The starting design was a 63-residue minibinder with a helix near its N-terminus, followed by a loop and a strand. The structure prediction could not settle on where it sat against its target, a pentapeptide repeat-containing protein from Chloroflexota (the sequence may be just one domain of it). Every structure here, and every conclusion about binding, was computed rather than measured.

Target: MNKNHLEIILKSDFKDIENWHEQNQYEELDLSGAFFSGKDFSKFDFSRSILDHSTFIDCNLDETVFNSVKFRNATIENVSAKKSIFNRTNFFNSNLKNIDFYGSKFYRCVFTDAKIENISLKSTALYKVSWPATFNHLAN

Starting binder: MSKISLKDLASSVLGALSQLPGIIVTLKSADIDKDSVTLEITLSDEDDPSDKKEVTITFKKKN

Co-folded model of the target and the binder:
């Protein structure tokens, strides 16, 4: 984890993060192991973030961008992630529970060995998505 | 309940459809009942999103 990157994420709104990306093109945000509870990250651009072993609990991720993001071994629970973009997002061995992905787009995503419970994929676009071997928690 | 459920079957088919070359799968809805699962799906060309086909897939228990 880079603690300066964590501080930027916690102190910024989504417009500040857009400006950070403009000034720091192609840089990765190292947020590995970060713990987020009850946070409103709506409209944030987390592109190129390392979120391995991170935790998002009771967060709002609506309209958020996760292009080229690593969520390996992450926990995401009780989260709204409506109309979000997941392009080349790696959820390997993650725990995904009680998530609403309504209207989200998943392009070239990996869910290998993910444990998925109670997610909504209503109105989602799916392209080249690698699901875990036992994907049985589809919800209305 | 058996190891194979209608939910598991529907999820597996959705997974397979999402791997089709050149096709974007939009899951409009999934209606999961005791004896059936119905998927409302739009299949679109990845290079021309206006080229769409609406498809309904129903998995139904026979007994």
């Amino acid at each position: 984890m880079n603690k300066n990157h964590l501080e930027i994420i916690l102190k910024s709104d989504f417009k500040d993060i857009e400006n950070w990306h403009e000034q720091n093109q192609y840089e990765e945000l190292d947020l590995s192991g970060a713990f987020f509870s009850g946070k409103d990250f709506s409209k944030f651009d987390f592109s190129r973030s390392i979120l391995d072993h991170s935790t998002f609990i009771d967060c709002n991720l609506d309209e958020t961008v996760f292009n080229s993001v690593k969520f390996r071994n992450a926990t995401i629970e009780n989260v709204s992630a409506k109309k979000s973009i997941f392009n080349r997002t790696n959820f390997f061995n993650s725990n995904l529970k009680n998530i609403d992905f309504y209207g989200s787009k998943f392009y070239r995503c990996v869910f290998t060995d993910a444990k998925i419970e109670n997610i909504s994929l209503k109105s989602t676009a799916l392209y080249k998505v690698s699901w875990p071997a036992t994907f049985n928690h589809l919800a209305n | 309940m058996s190891k194979i459920s209608l939910k598991d079957l529907a999820s597996s088919v959705l997974g397979a459809l999402s791997q089709l070359p050149g096709i974007i799968v939009t899951l409009k809805s999934a209606d999961i009942d005791k004896d059936s699962v119905t998927l409302e799906i739009t299949l679109s060309d990845e290079d021309d999103p206006s080229d769409k086909k609406e498809v309904t897939i129903t998995f139904k228990k026979k007994n």

Each mutant was built from the working design, the best one so far, and compared with it. Residues numbered up to 63 below are the binder's, and all higher numbers are the target's.

The first mutant carried T26Y and L27V, both in the binder's strand. Predicted binding verdict: improved. A defined pose appeared, with Y26 lying against the target's S123 and T124. V27 made backbone hydrogen bonds to those same residues and rested its side chain on L126. Valine and tyrosine both suit strands, so either may have helped the binder pair with the target's strand. This became the working design.

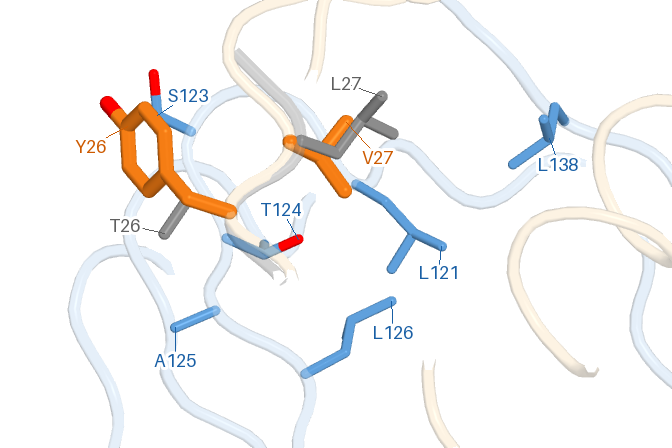
L27V and T26Y near the target's S123, T124 and L126, with old side chains in gray, new ones in orange and target residues in blue. Throughout, dashed lines are the polar contacts of just the one model drawn; the text goes by what most predictions agree on, which may be fewer bonds.

Next came L14A in the helix and V27L in the strand. On this prediction, they would make binding much weaker. L14 had grazed L121, L126 and L138, a hydrophobic patch that alanine would struggle to reach, and V27 had been paired with the target's strand. The pose became uncertain, though neither mutation could be blamed alone.

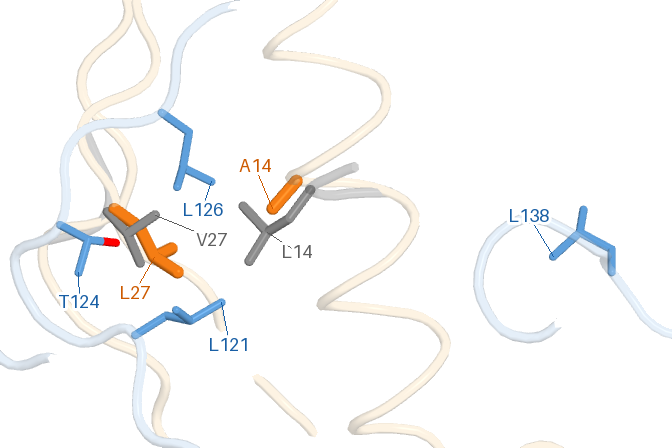
V27L and L14A with the target's L121, T124, L126 and L138.

One would expect the helix mutant D8M, G15L and Q19I to bind far more weakly than the working design. D8 had touched N136, G15 had sat just within reach of V129 and W131, and Q19 had hydrogen bonded to the backbone of V129. No reliable pose remained. Isoleucine cannot make a side-chain hydrogen bond, and leucine may have been too large for glycine's place.

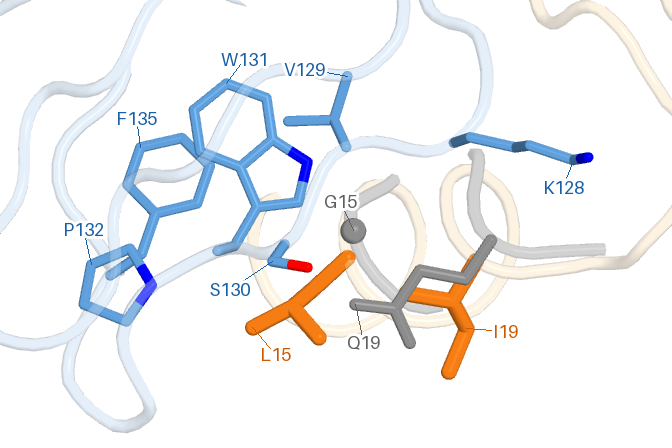
G15L and Q19I beside the target's V129, S130 and W131.

A30K in the strand with E46K in a loop was likely a wash for predicted binding. Position 30 still only brushed N140. K46 stayed against Y127, but gave up glutamate's hydrogen bond to it and brought a positive charge near R108. I32 also left L138. These changes look unfavorable, and the contacts did not explain why they cost so little.

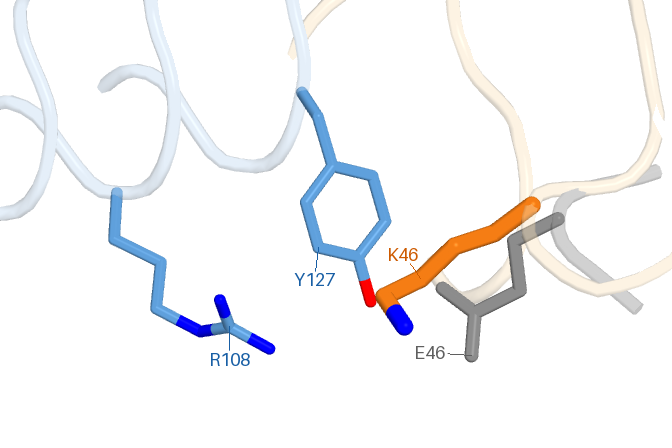
E46K with the target's R108 and Y127.

For S18L in the helix together with V27L, the computed verdict was that binding worsened. S18 had been well connected: it touched L126, its backbone bonded to those of K128 and V129, and it made further hydrogen bonds to W131 and the V129 backbone. The mutant had no dependable placement, perhaps because leucine lacks serine's hydroxyl, although position 27 had changed too.

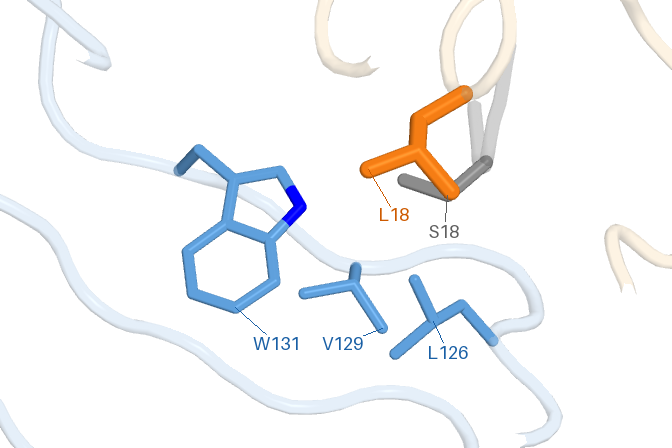
S18L among the target's L126, V129 and W131.

By the prediction, A10F, G15M and Q19F would weaken binding greatly. A10 had made no lasting contact, so the other two helix mutations were the more natural suspects. Methionine added bulk near V129 and W131, while phenylalanine could not replace glutamine's hydrogen bond to V129. The complex lost its defined arrangement.

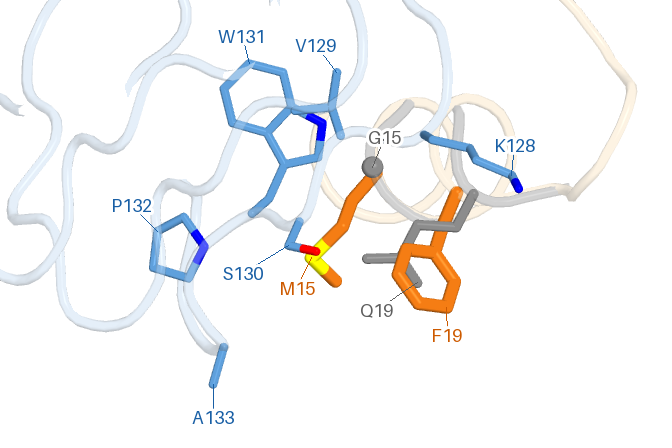
Q19F and G15M along the target's K128 to A133.

The V25W and V27M mutant was expected to bind much less tightly than the working design. Both valines had made backbone hydrogen bonds to the target, V25 with L126 and V27 with S123 and T124. The mutant could not be placed with confidence. Side chains influence how readily a backbone forms a strand, and replacing both beta-branched residues with larger ones may have upset the pairing.

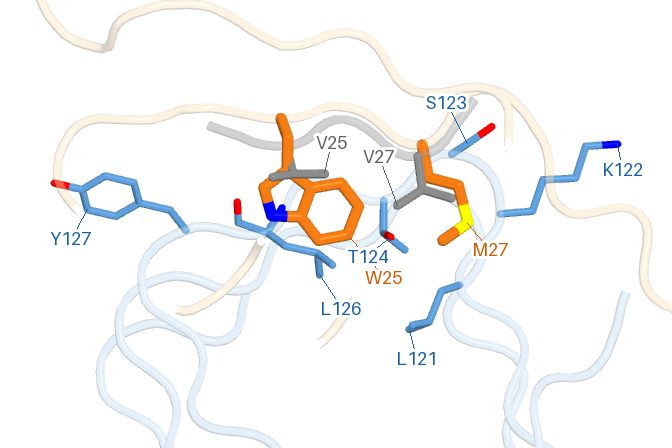
V27M and V25W, with the mutant laid onto the earlier design's pose, beside the target's S123, T124 and L126.

L14Q in the helix with D31E in the strand was a likely setback in the model. D31 had only skimmed N140, and glutamate kept its charge. Glutamine, however, put a polar group where leucine had faced L121, L126 and L138. That mismatch could explain why the pose became unclear.

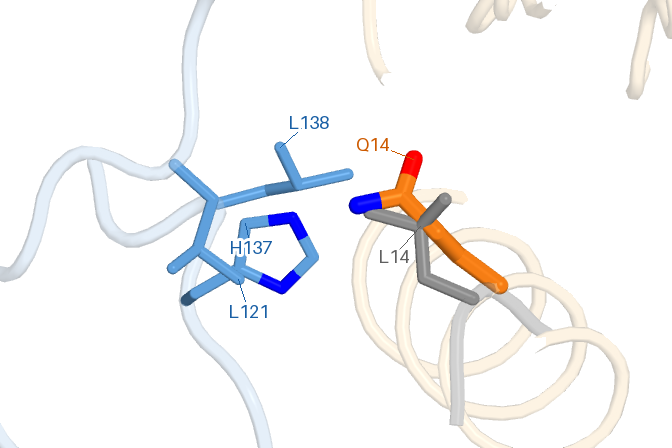
L14Q near the target's L121, H137 and L138.

The modelled verdict on G15L with S29R was that binding worsened sharply. Again there was no trustworthy pose. S29, in the strand, had lightly touched K122, so arginine might have met charge repulsion there. Leucine at 15 repeated the possible crowding against V129 and W131.

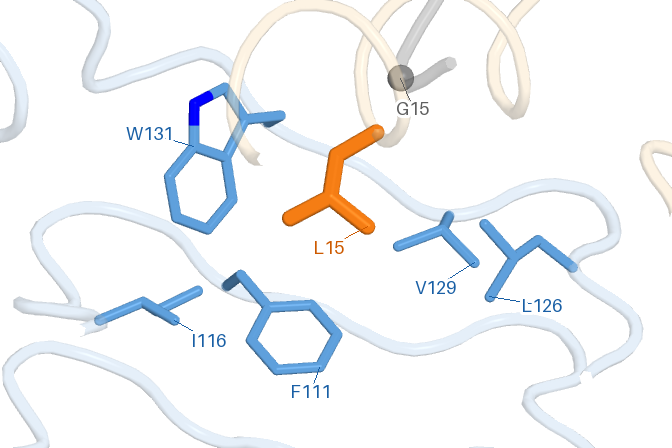
G15L with the target's L126, V129 and W131.

On this prediction, G15V, S18G and V27Q would make binding far weaker. Together they enlarged position 15, removed the hydroxyl at 18 and put a polar side chain where V27 had rested on L126. The binder no longer had a clear seat, and any of the three could have contributed.

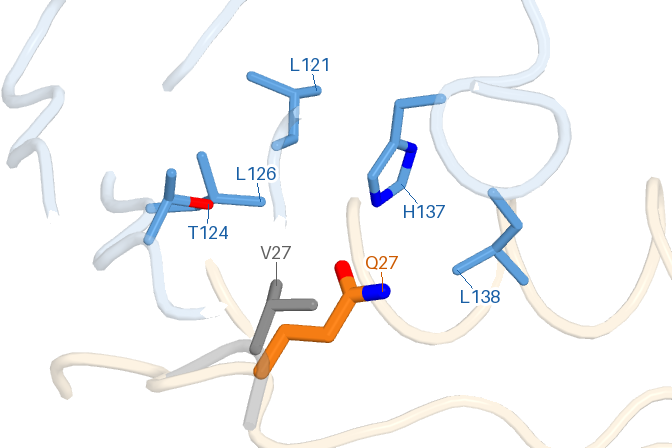
V27Q near the target's L121, T124 and L126.

One would expect the D8Q and S29G mutant to bind about as tightly as the working design. Q8 lay against N136 as aspartate had, and G29 kept a faint contact with K122. Y26 traded S123 for A125. Neither original side chain seemed essential, and the working design stayed as it was.

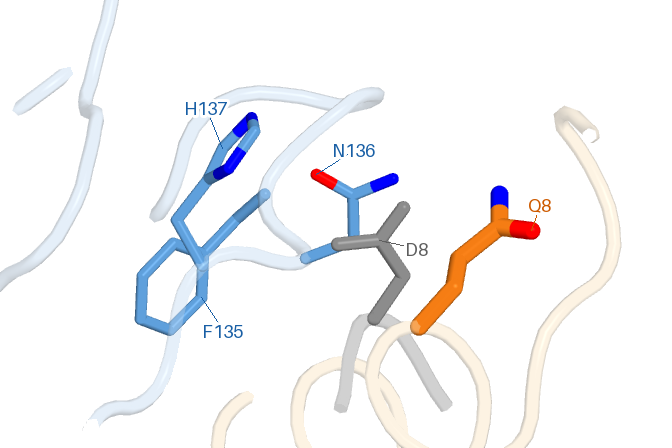
D8Q beside the target's F135, N136 and H137.

D8K with G15A, both in the helix, was a predicted improvement. K8 kept the contact with N136, while A15 settled against W131, which glycine had hardly reached. Alanine favors helices, and its methyl group may have filled a space too small for leucine, methionine or valine. The gain could not be divided between the two mutations, and both entered the working design.

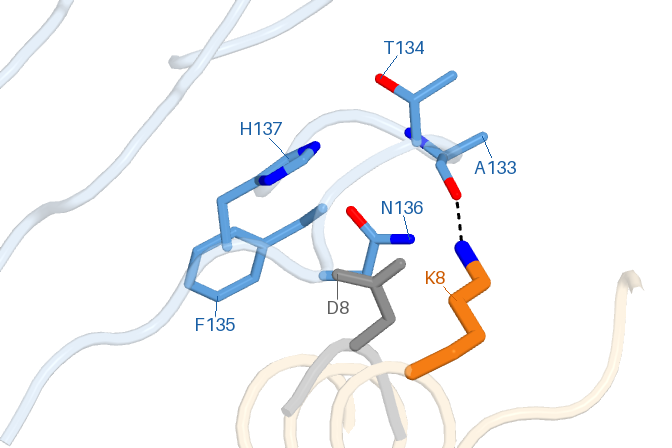
D8K beside the target's A133 to H137.

For S11F in the helix with D31E, the predicted verdict was that binding worsened. S11 had rested on F135, whereas F11 met W131 and N136, and K8 lost its own contact with N136. E31 still just grazed N140. The ring found new partners, but possibly by disturbing how the helix sat.

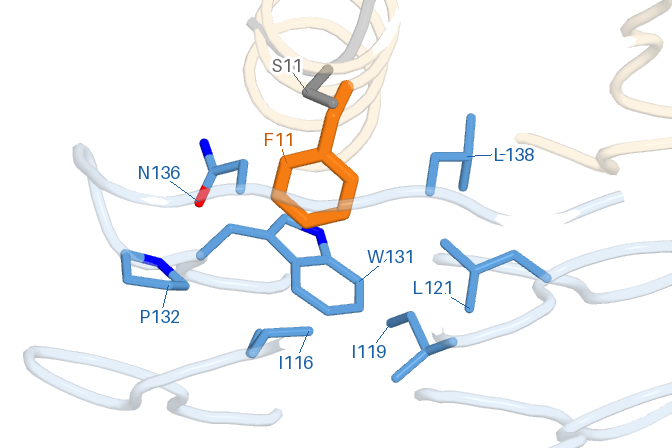
S11F with the target's L121, W131, N136 and L138.

According to the prediction, S11W and K28T would make binding weaker. W11 reached L121, W131 and L138 in place of F135, and strand position 28 stayed in slight contact with K122 and S123. Meanwhile K8 left N136, S18 lost a hydrogen bond to the V129 backbone, and Y26 moved from S123 to A125. Both aromatic residues at 11 had now coincided with losses elsewhere on the helix, suggesting that the position suited something small.

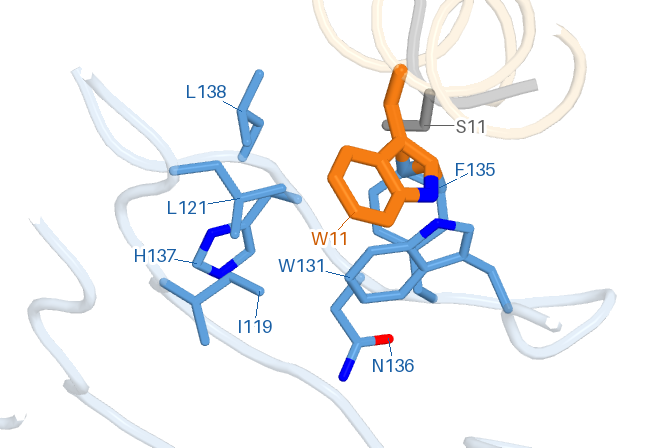
S11W among the target's L121, W131, F135 and L138.

A mutant with P21D in the loop and S29D and A30T in the strand was expected to bind more tightly than the working design. P21 had made no stable contact and S29 only a glancing one, but D21 formed a salt bridge with K128 and D29 another with K122. T30 lay against L138, where alanine had brushed A139 and N140.

In the helix, K7 gained contact with L138, K8 a hydrogen bond to the F135 backbone, and S11 one to N136. I32 let go of A139 and N140. Matching the target's lysines with acids was a plausible source of the gain, though no mutation was tested alone. All three joined the working design.

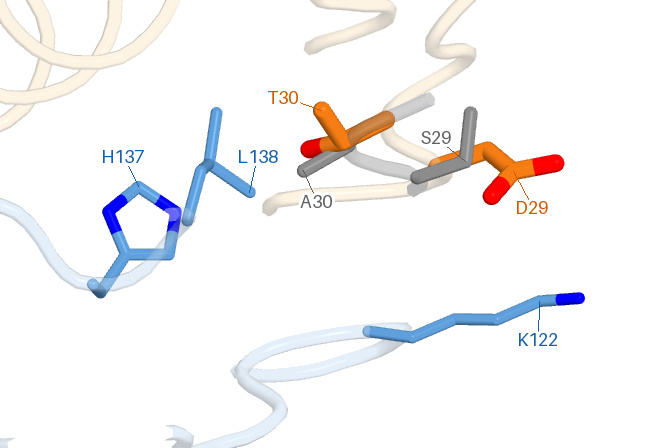
A30T and S29D with the target's K122, H137 and L138.

I4Q and S5K in the N-terminal loop, with L9M in the helix, were likely a wash in the model. Q4 newly skimmed N136, A139 and N140, K5 lost serine's slight touch on N136, and position 9 stayed out of contact. V27 gained L121 and Y26 swapped S123 for A125, while S18 and Q19 each lost a hydrogen bond to the V129 backbone. The mutations themselves sat at the margins and were not kept.

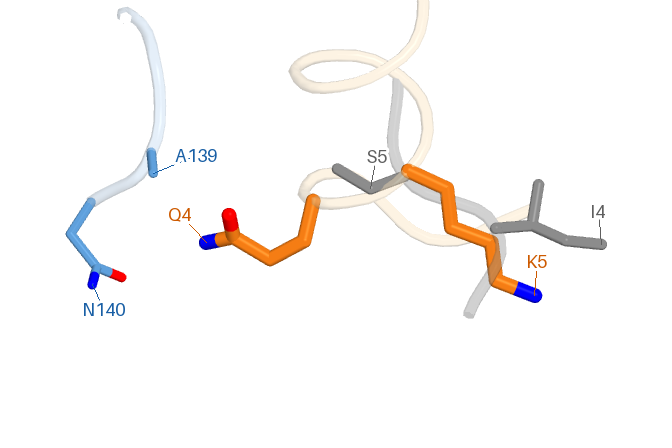
I4Q and S5K near the target's A139 and N140, with the old binder laid onto the new pose.

The computed verdict on I4Q with D33E was that binding held steady. Q4 made the same light contacts, and strand position 33 had no lasting partner with either acid. Q19 picked up S130, S18 lost a hydrogen bond to V129, and Y26 left S123 and T124 for A125. The reshuffling brought no clear benefit.

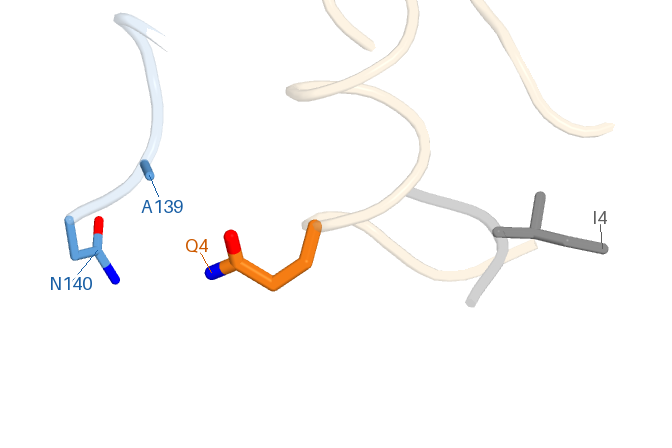
I4Q near the target's A139 and N140, with the old binder laid onto the new pose.

On this prediction, S18F and Y26L would make binding much weaker. F18 touched L121, L126, V129 and W131 and kept the backbone pairing, but serine's additional hydrogen bonds to V129 and W131 were gone. L26 held S123 but not T124. Although L14 gained L138 and I32 regained A139 and N140, K8 lost its hydrogen bonds to A133 and F135, and S11 lost one to N136. Extra hydrophobic contact apparently did not make up for the polar bonds.

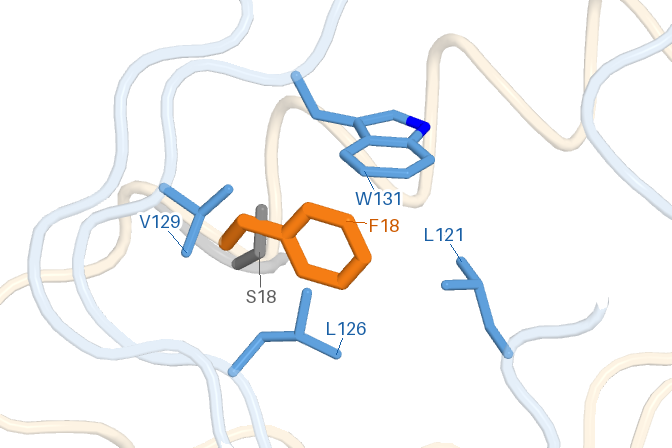
S18F among the target's L121, L126, V129 and W131.

One would expect the strand mutant I23V and V27L to bind about as tightly as the working design. Position 23 still only brushed L126 and Y127. L27 kept the backbone bonds to S123 and T124 and leaned on L121 instead of L126, while I32 lost L138. Leucine could therefore fit at 27 in this setting, so its earlier showings may have reflected the accompanying mutations or a less secure interface. The working design was unchanged.

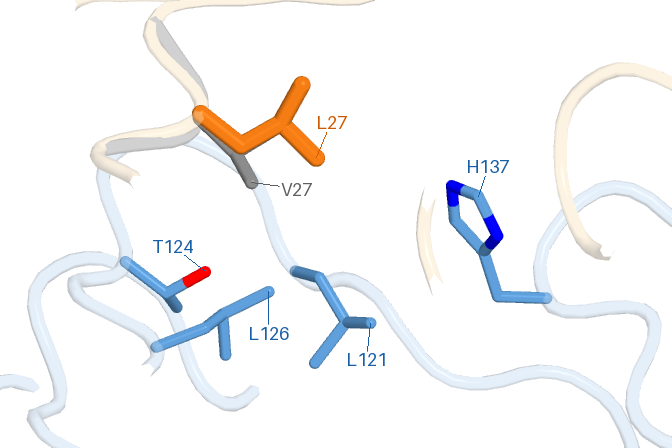
V27L with the target's L121, T124 and L126.

The best design overall carried D8K, G15A, P21D, T26Y, L27V, S29D and A30T. It had a confidently modelled interface and was predicted to bind far better than the start.

Final binder: MSKISLKKLASSVLAALSQLDGIIVYVKDTDIDKDSVTLEITLSDEDDPSDKKEVTITFKKKN

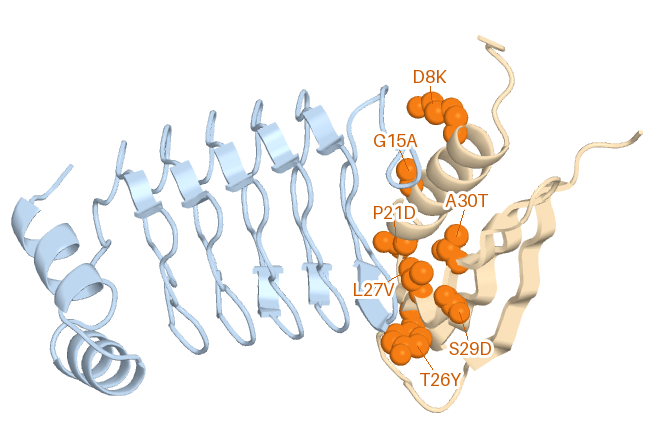
The final complex, with the target in pale blue, the binder in pale orange and side chains that differ from the start as orange spheres.

For this target, the predictions favor a binder strand that pairs with the backbone of S123, T124 and L126. Valines at 25 and 27 served well, with leucine tolerated at 27 in the best design. Around them, Y26 covered S123 and T124, I24 and E46 met Y127, and T30 and I32 rested on L138. Acids at 21 and 29 complemented the target's K128 and K122.

Along the helix, the predictions favor small residues at the closest approaches: serine at 11 to bond with N136 and H137, alanine at 15 against W131 and F135, and serine at 18 to bond with V129 and W131. Hydrophobic L14 faced L126, K7 reached L138, and K8 and Q19 offered hydrogen bonds to the target's backbone.

The main thing to avoid appears to be bulk at 11, 15 and 18. Mutants that replaced S18 or L14, or made position 19 hydrophobic, also fared worse, though always alongside other mutations. Even where large side chains found new hydrophobic partners, the predictions preferred the small residues and their network of hydrogen bonds.